# Nanobody mutations against a DsrH like protein

The target was a DsrH like protein from unclassified Methanothrix.

Target sequence: MEQDRQLHSDAKGPRVDVFLLTKPPFSERARFCMRLISLSENAVLYLAGDGVYMLLEEALEDLPLNRIVACQEDLEARGVQAKDKTVVLVDFYERLVDDAMNEENKLYAF

Starting nanobody, numbered sequentially along the chain: QVQLVESGGRLVQTGGSLRLSCAASGDLSNIFVVGWFRQAPGKEREFVAAILWEDGRTYYADSVAGRFTISRDNAKNTVALQMNSLKPEDTAIYYCAAQIPGTESESALYWGQGTQVTVSS

Folding the sequences together gives this model.
């Protein structure tokens, strides 16, 4: 019918490791998440809940991330400003679910 | 390990309604999301709907939005897909899938075996 959302469905992107962080920067879970990202060859970071506070951390800029995606609702609730490389989404969980339900991808949640 | 069993698929007439069920068993403690997918003959499997296991938010493909509703029954560890205003193009095998994220262990995506839905003209 009309949905051109998959205009490039035949052109597969590379497999990614999808990291969801909902815990704040000083948490044990956030530190573990960052360590696993540093070992990944193709990582995307999704930030929601208190995880959006990671955008205030300098260490984030040193990580080998293909993309950083942040939930608009959670940024606004916490007064956090996204930086120039962060994709801010109203439909954050739709994008996350699309990535997570791709059989080629791996999902890690913190 | 998680096992998923779909049920409820059958033949219905155009405009009819049908409710599919996905029963989950095994170690359910770490499920992040459960979704429904469908595959029509000669087509690729496509996303239909998903529900986040813990917070209950729902997401729908544009082709089914407003007609289908996904829900979770925590007491029965089941996920349902209520399908209203069915059309012939909804004819497909419907699959339930559950994503368990990795932490210190592997990420895994588990699939059911599917249930056939056929919508007659």
């Amino acid at each position: 019918m009309e949905q051109d959302r998959q205009l490039h469905s035949d052109a597969k992107g590379p497999r990614v490791d999808v990291f969801l962080l909902t815990k704040p920067p000083f948490s044990e879970r956030a530190r573990f998440c960052m360590r696993l990202i540093s070992l990944s060859e193709n990582a995307v970071l999704y930030l929601a809940g208190d995880g959006v506070y990671m955008l205030l951390e300098e260490a984030l800029e040193d990580l080998p991330l293909n993309r950083i995606v942040a939930c608009q609702e959670d940024l606004e609730a916490r007064g956090v400003q996204a930086k120039d490389k962060t994709v801010v989404l109203v439909d954050f969980y739709e994008r996350l679910v699309d990535d997570a339900m791709n059989e080629e991808n791996k999902l890690y949640a913190f | 390990q998680v096992q998923l069993v779909e049920s409820g698929g059958r033949l219905v007439q155009t405009g009819g309604s049908l409710r599919l069920s996905c029963a989950a068993s095994g170690d359910l403690s770490n499920i992040f999301v459960v979704g429904w997918f469908r595959q029509a003959p000669g087509k690729e499997r496509e996303f239909v709907a998903a529900i986040l296991w813990e917070d209950g938010r729902t997401y729908y493909a544009d082709s089914v939005a407003g007609r289908f509703t996904i829900s979770r029954d925590n007491a029965k560890n089941t996920v349902a897909l209520q399908m209203n205003s069915l059309k012939p193009e909804d004819t497909a095998i419907y699959y339930c899938a559950a994503q368990i994220p990795g932490t210190e262990s592997e990420s895994a995506l588990y699939w059911g075996q599917g249930t056939q839905v056929t919508v007659s003209s």

Every structure and binding outcome here came from prediction, and nothing was measured.

## CDR3 and the target's strand

Trial 1 made Gly102→Lys in the starting design, the first reference. This CDR3 glycine had formed backbone hydrogen bonds with target Leu107 and Ala109. With the mutation, the binder was predicted to bind far worse, and no reliable complex emerged. Pairing with a strand brings backbones close together, probably leaving little room for a long side chain.

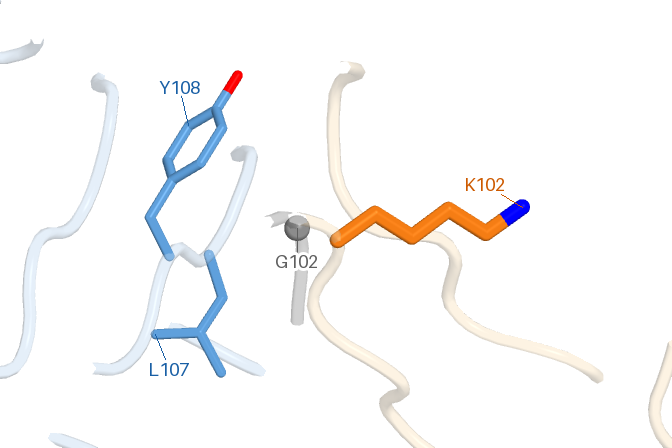
Gly102→Lys laid onto the reference pose near target Leu107 and Tyr108, with the old side chain gray, the new one orange and target residues blue. Throughout, dashed lines are the polar contacts of just the one model drawn; the text counts only contacts that most of the models share.

Trial 2 combined Gly35→Met in CDR1 with Ser107→Trp in CDR3. Gly35 had only grazed target Met101, while Ser107 had rested against target Lys106 and Leu107, hydrogen bonding to the latter's backbone. The pair yielded a far looser predicted binder, with no trustworthy placement on the target. Either large side chain could have crowded a site that had held a small one.

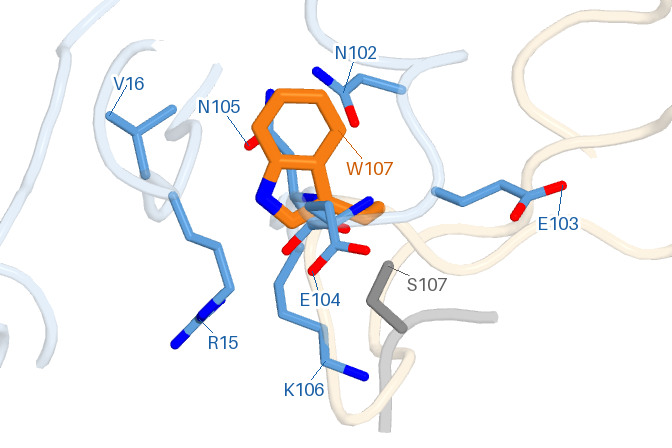
Ser107→Trp laid onto the reference pose, with target Arg15, Val16 and Asn102 through Lys106.

Trial 3 made Gln99→Lys in CDR3, where the glutamine had lain against target Ala100 and Leu107. The variant was predicted to bind far better and became the reference. Lysine kept that packing and added hydrogen bonds to the backbone of target Ala100, Asn102 and Asn105, where a helix gives way to a loop. Backbone carbonyls at a helix end favor positive charge, which probably explained the gain.

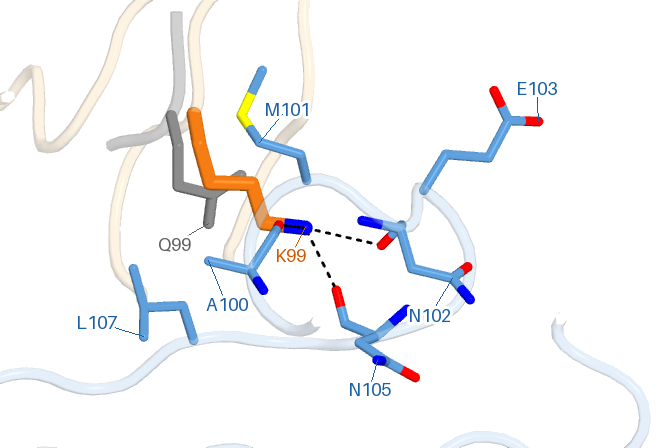
Gln99→Lys with target Ala100, Asn102, Asn105 and their neighbors.

Trial 4 paired Arg57→Met in CDR2 with Gly102→Thr. Arg57 had leaned on target Tyr93, and Gly102 in this reference had bonded to the backbone of target Leu107. Computed binding was far weaker, so Gln99→Lys alone stayed. Met57 made no lasting contact. Thr102 kept the backbone bond and touched target Tyr108, but binder Glu106 lost its salt bridge to target Lys106, and binder Ser107 no longer packed against target Leu107. The branched threonine may have displaced the loop, though neither mutation was tested alone.

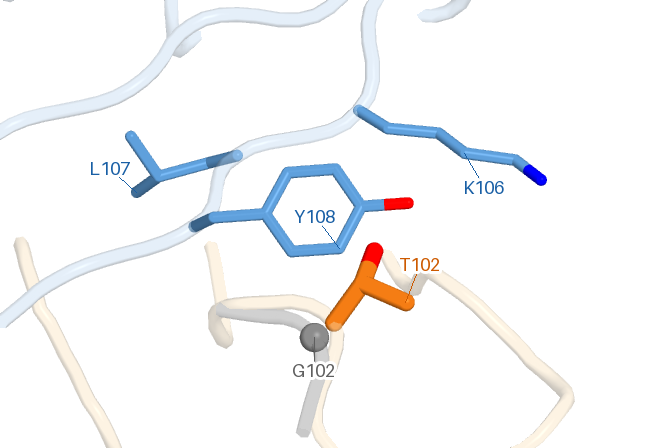
Gly102→Thr with target Lys106, Leu107 and Tyr108.

Trial 5 made Glu104→Gln at a CDR3 position with no persistent target contact in the reference. The mutation was expected to leave affinity about intact and was not kept. Glutamine found no partner either, so the charge apparently mattered little in this version of the loop.

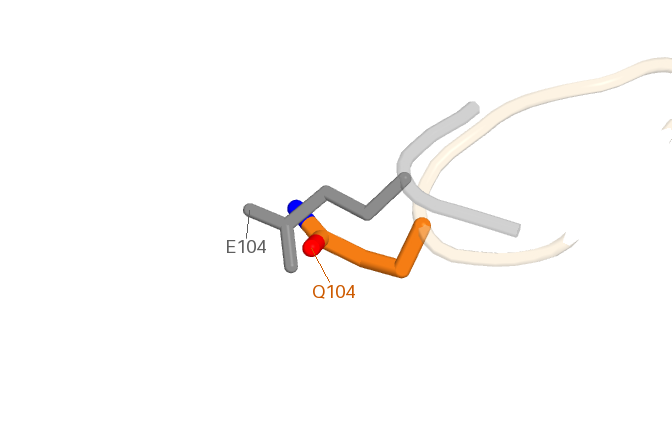
Glu104→Gln, with no target residue close enough to draw.

## The hydrophobic patch and neighboring loop

Trial 6 made Phe32→Leu in CDR1. The phenylalanine had spanned target Leu20, Leu96 and Leu107, a hydrophobic patch formed by strands and a helix. Predicted affinity fell sharply, and Phe32 stayed. Leucine reached only target Leu107, suggesting that the patch needed the breadth of the ring as well as a nonpolar surface.

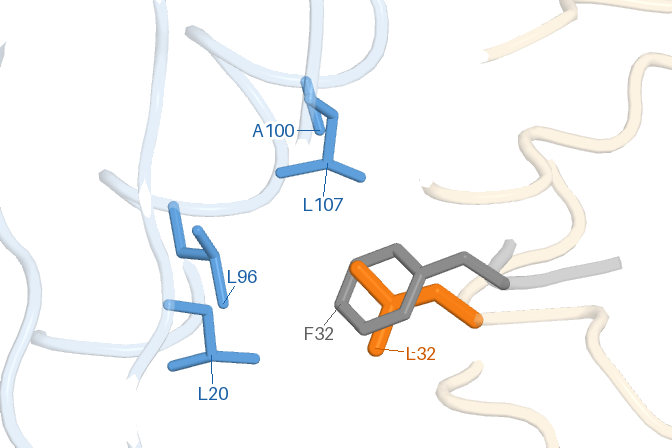
Phe32→Leu with target Leu20, Leu96, Ala100 and Leu107.

Trial 7 made Ser107→Arg, replacing the serine that sat against target Lys106 and hydrogen bonded to the backbone of target Leu107. The binder was predicted to bind worse, and the mutation was dropped. Arginine held no stable contact, and the salt bridge from binder Glu106 to target Lys106 disappeared. A long, positive side chain probably could not replace a short hydroxyl tucked beside a lysine.

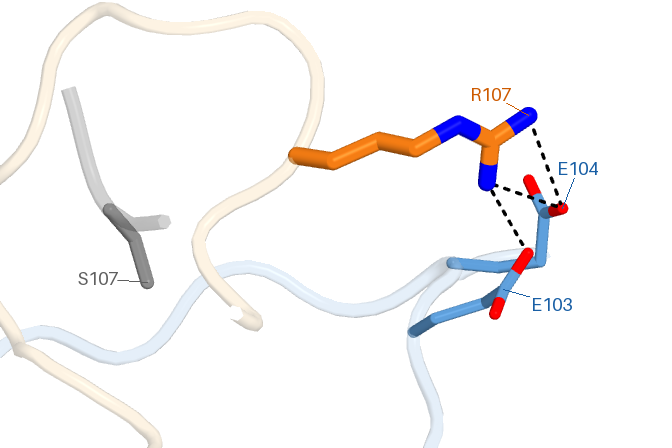
Ser107→Arg with target Glu103 and Glu104, the earlier binder laid onto the new pose.

Trial 8 combined Phe32→His, Lys99→Thr and Gly102→Asn. The original residues had covered the target's leucine patch, bonded to its helix end and paired with its strand, respectively. Together the mutations gave a far looser predicted binder with no dependable pose, and none was kept. Histidine was more polar, threonine shorter and asparagine bulkier than the residue it replaced, so any of them could have contributed.

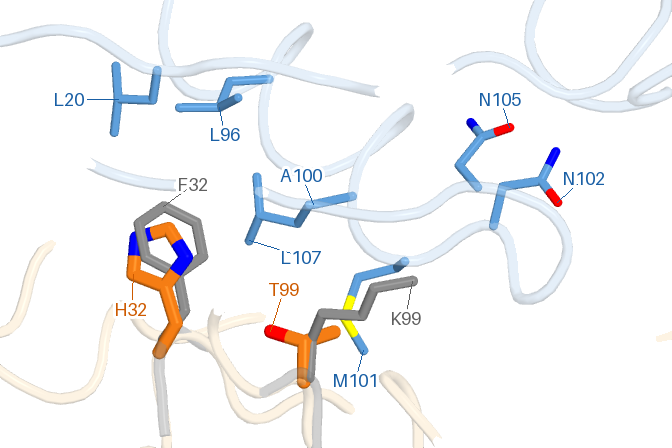
Lys99→Thr and Phe32→His laid onto the reference pose, with target residues including Leu20, Leu96, Ala100 and Asn105.

## The helix face and its flanks

Trial 9 made Leu52→Gln and Tyr59→Arg in CDR2. Both original residues had touched target Tyr93, and Tyr59 had also covered target Glu94 and Val97. The variant was predicted to bind about equally, leaving the reference unchanged. Gln52 met target Val97, while Arg59 lay along target Glu94 and Val97 and formed a salt bridge with target Asp98. Binder Phe32 gained target Ala100, but binder Trp111 lost its hydrogen bond to target Glu103. The new contacts seemed to offset the lost ones, including those with target Tyr93.

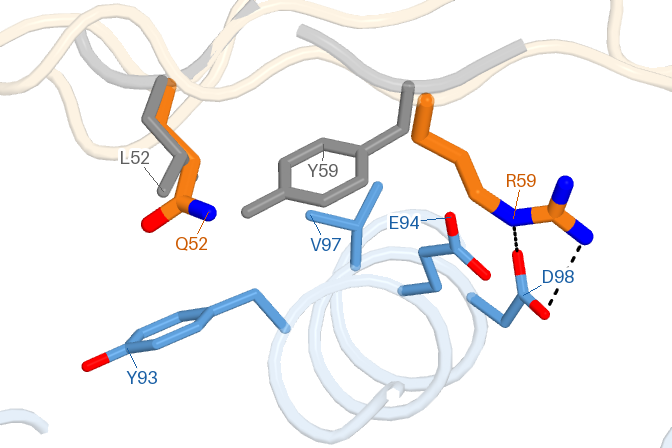
Tyr59→Arg and Leu52→Gln with target Tyr93, Glu94, Val97 and Asp98.

Trial 10 made Leu109→Trp in CDR3, where leucine had sat against target Met101 and Glu103. Modelled binding was weaker, and leucine stayed. Tryptophan kept both partners, and binder Phe47, Ala50 and Leu52 gained contacts on the helix. However, binder Phe32 lost target Leu20, binder Val33 lost target Val97, and binder Trp111 lost its bond to target Glu103. The bulky indole probably shifted the binder away from its better contacts.

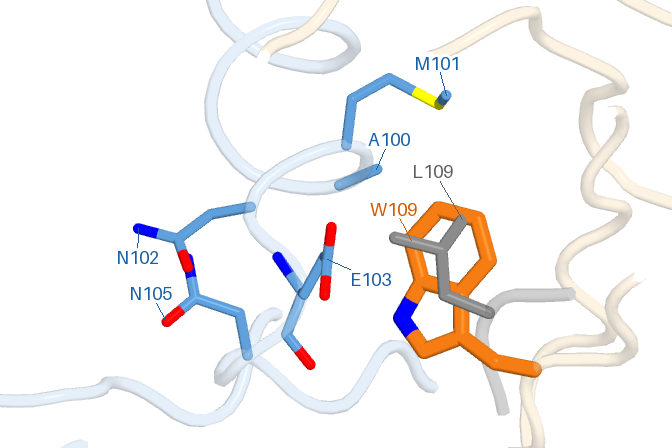
Leu109→Trp with target Ala100 through Glu103 and Asn105.

Trial 11 paired Phe32→Tyr, on the target's leucine patch, with Leu52→Ile, at the residue touching target Tyr93. The pair was expected to lower affinity and was set aside. Tyr32 retained target Leu20 and Leu107 but lost Leu96. Ile52 only brushed target Val97, which binder Phe47 now contacted. A hydroxyl may have fitted poorly among the leucines, although its effect could not be separated from that of Ile52.

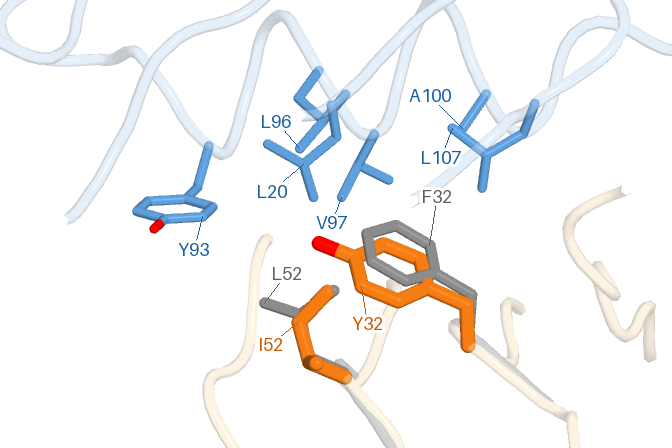
Phe32→Tyr and Leu52→Ile with target residues including Leu20, Tyr93, Leu96, Val97 and Leu107.

Trial 12 combined the reversion Lys99→Gln with Leu109→Ala. Lys99 had bonded to the backbone at the target's helix end, and Leu109 had covered target Met101 and Glu103. Predicted affinity dropped steeply, no credible complex formed, and the reference stood. Trial 3 had already shown the predicted cost of glutamine. The starting design had still docked with it, so shrinking residue 109 probably removed further support.

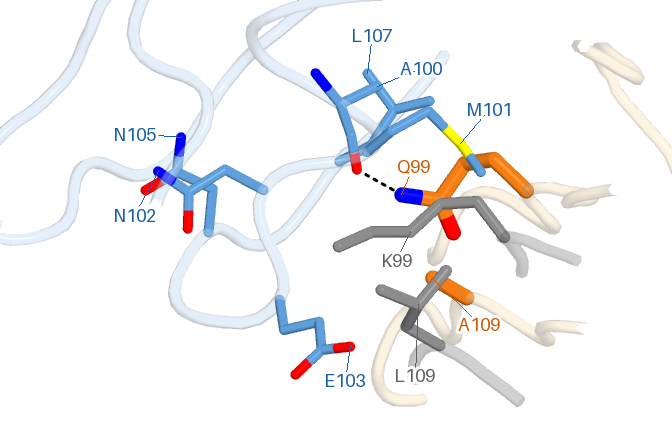
Lys99→Gln and Leu109→Ala with target Ala100 through Glu103, Asn105 and Leu107.

Trial 13 made Val33→Ile, Lys99→Trp and Leu109→Asn. Val33 in CDR1 had touched target Val97 and Met101, while the other two residues had held the helix end and adjoining loop. The binder was predicted to bind far worse and could not be placed reliably, so the set was discarded. Tryptophan lacked lysine's charged tip, and asparagine put a polar group beside target Met101. Both were plausible causes, but no mutation was isolated.

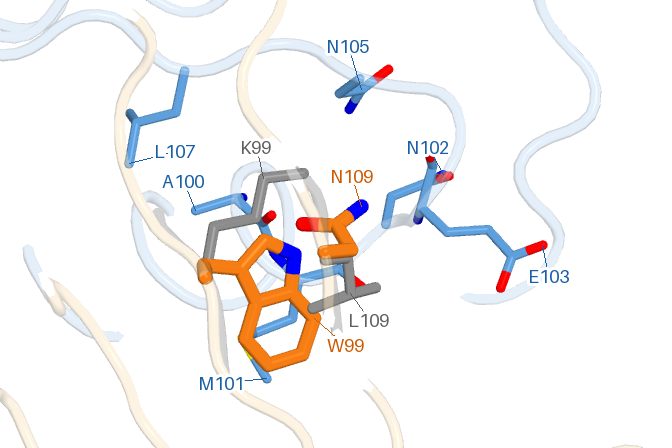
Lys99→Trp and Leu109→Asn laid onto the reference pose, with target Ala100 through Glu103, Asn105 and Leu107.

## Around the target's strand and helices

Trial 14 paired Phe32→Lys with Gly102→Thr, replacing the ring on the target's leucine patch and the glycine against its strand. This yielded a far looser predicted binder with an unresolved pose, and neither mutation was retained. Burying a charge among leucines is generally costly, and threonine may again have crowded the strand.

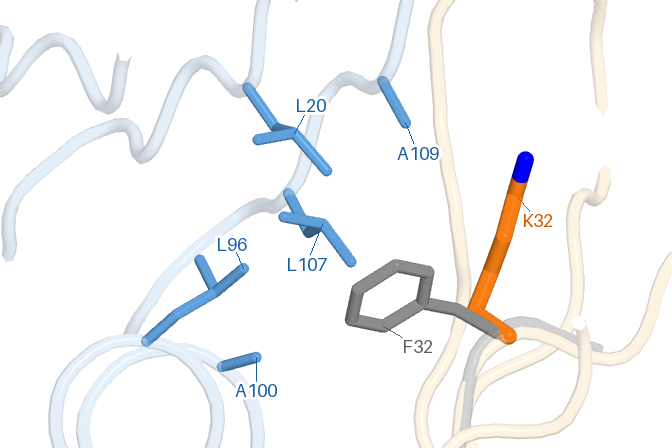
Phe32→Lys laid onto the reference pose, with target Leu20, Leu96, Ala100, Leu107 and Ala109.

Trial 15 combined Val33→Ile, Arg57→Lys and Thr103→Pro. Val33 had touched target Val97 and Met101, Arg57 had touched target Tyr93, and Thr103 in CDR3 had lacked a regular partner. The variant was predicted to bind better, and all three mutations entered the reference. Ile33 kept valine's contacts and Lys57 held none, while Pro103 nestled against target Phe32, Leu36, Tyr108 and Phe110. Binder Gly102 regained its backbone bond to target Ala109, although binder Glu106 and Trp111 lost their salt bridge and hydrogen bond, respectively. Proline may have both covered a hydrophobic surface and stiffened the loop, but the gain belonged to the combination.

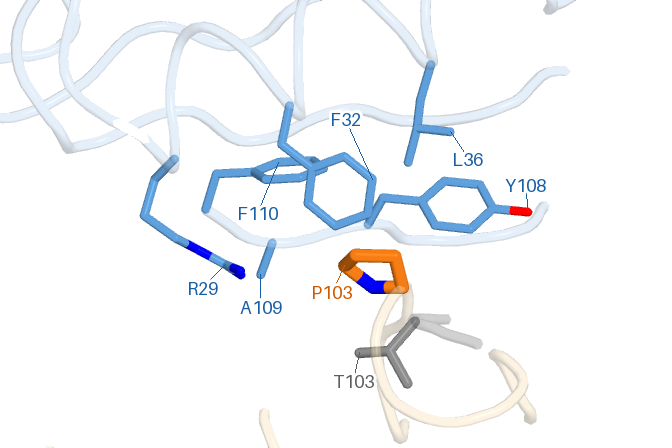
Thr103→Pro with target Arg29, Phe32, Leu36 and Tyr108 through Phe110.

Trial 16 made Pro101→Ala and Leu109→Phe in CDR3. Pro101 had rested on target Leu107 and Ala109, and Leu109 on target Met101 and Glu103. Computed binding was stronger, and both mutations joined the reference. Ala101 touched only target Leu107, while Phe109 kept leucine's partners. Binder Phe32 gained target Ala100, binder Tyr59 gained target Val97, and binder Lys99 renewed its bond to target Asn102, while some other packing was lost, including binder Leu52 on target Tyr93. Phenylalanine may have filled its site without tryptophan's excess bulk, or alanine may have relaxed the loop. The contacts did not settle which.

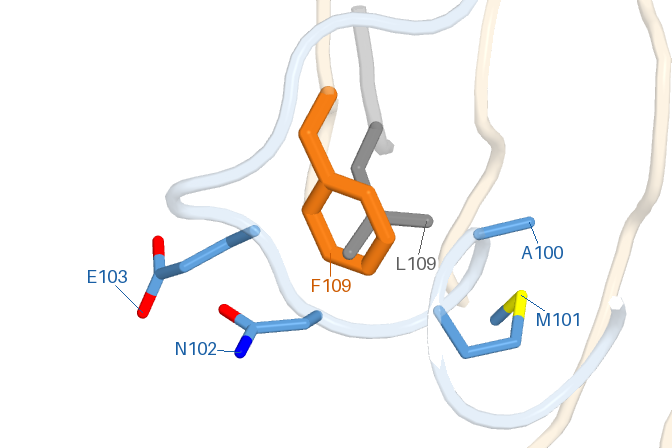
Leu109→Phe with target Ala100, Met101, Asn102 and Glu103.

Trial 17 paired Tyr59→Val with Ser107→Asp. Tyr59 had covered target Tyr93, Glu94 and Val97, and Ser107 had packed and hydrogen bonded with target Lys106 and Leu107. The pair was expected to lower affinity and was not kept. Val59 retained tyrosine's partners, but Asp107 merely lay against target Lys106, without the hydrogen bonds. Binder Lys99 also lost its bond to target Asn102. Losing serine's bonds was the likelier cause, though valine's smaller surface could have contributed.

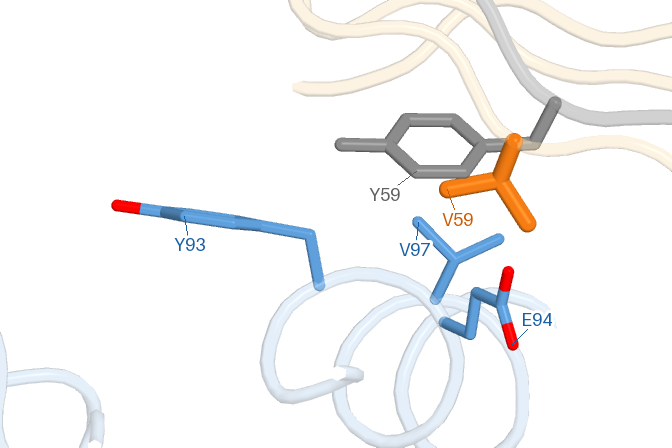
Tyr59→Val with target Tyr93, Glu94 and Val97.

## What this target wants from a binder

The best design came from trial 16 and carried Val33→Ile, Arg57→Lys, Gln99→Lys, Pro101→Ala, Thr103→Pro and Leu109→Phe. It was predicted to bind far better than the start, with a confidently modelled interface.

Final sequence: QVQLVESGGRLVQTGGSLRLSCAASGDLSNIFIVGWFRQAPGKEREFVAAILWEDGKTYYADSVAGRFTISRDNAKNTVALQMNSLKPEDTAIYYCAAKIAGPESESAFYWGQGTQVTVSS

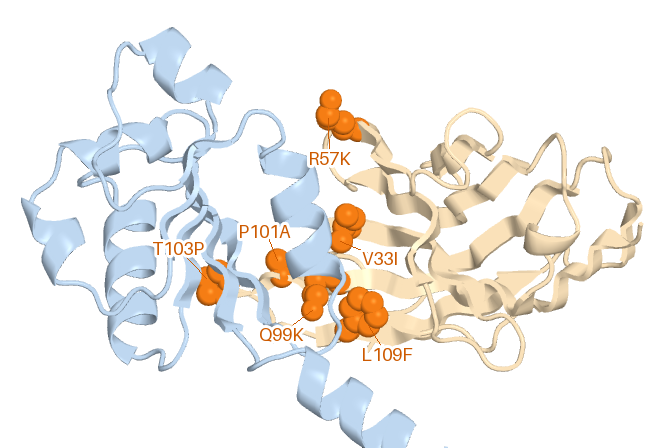
The whole final complex, with the target pale blue, the binder pale orange and side chains that differ from the start as orange spheres.

The predictions favored a CDR3 held close to the target's strand. Binder Gly102 paired with the backbone of target Leu107 and Ala109, and the small hydroxyl of binder Ser107 bonded to that same strand. Binder Lys99, the clearest individual gain, supplied a long, positive side chain for the backbone of target Ala100, Asn102 and Asn105.

They also favored well-fitted hydrophobic groups. Binder Phe32 covered target Leu20, Leu96, Ala100 and Leu107, while binder Ile33, Phe37 and Phe109 gathered around target Met101. Binder Pro103 met target Phe32, Leu36 and Phe110. Ile33, Ala101, Pro103 and Phe109 were supported only as parts of combinations.

At the edges, binder Tyr59 lay along the target's helix, binder Trp111 bonded to target Glu103, and binder Glu104 now formed a salt bridge with target Arg29, whose value went untested. CDR2 appeared more tolerant, accepting Gln52 with Arg59 at little predicted cost.

The predictions argued against adding a side chain at binder position 102, replacing Ser107 with a bulky or charged residue, or giving up Lys99. They also disfavored smaller or more polar residues at binder position 32. At binder position 109 they favored leucine or phenylalanine, with tryptophan apparently too large and alanine and asparagine seen only in combinations predicted to bind far worse.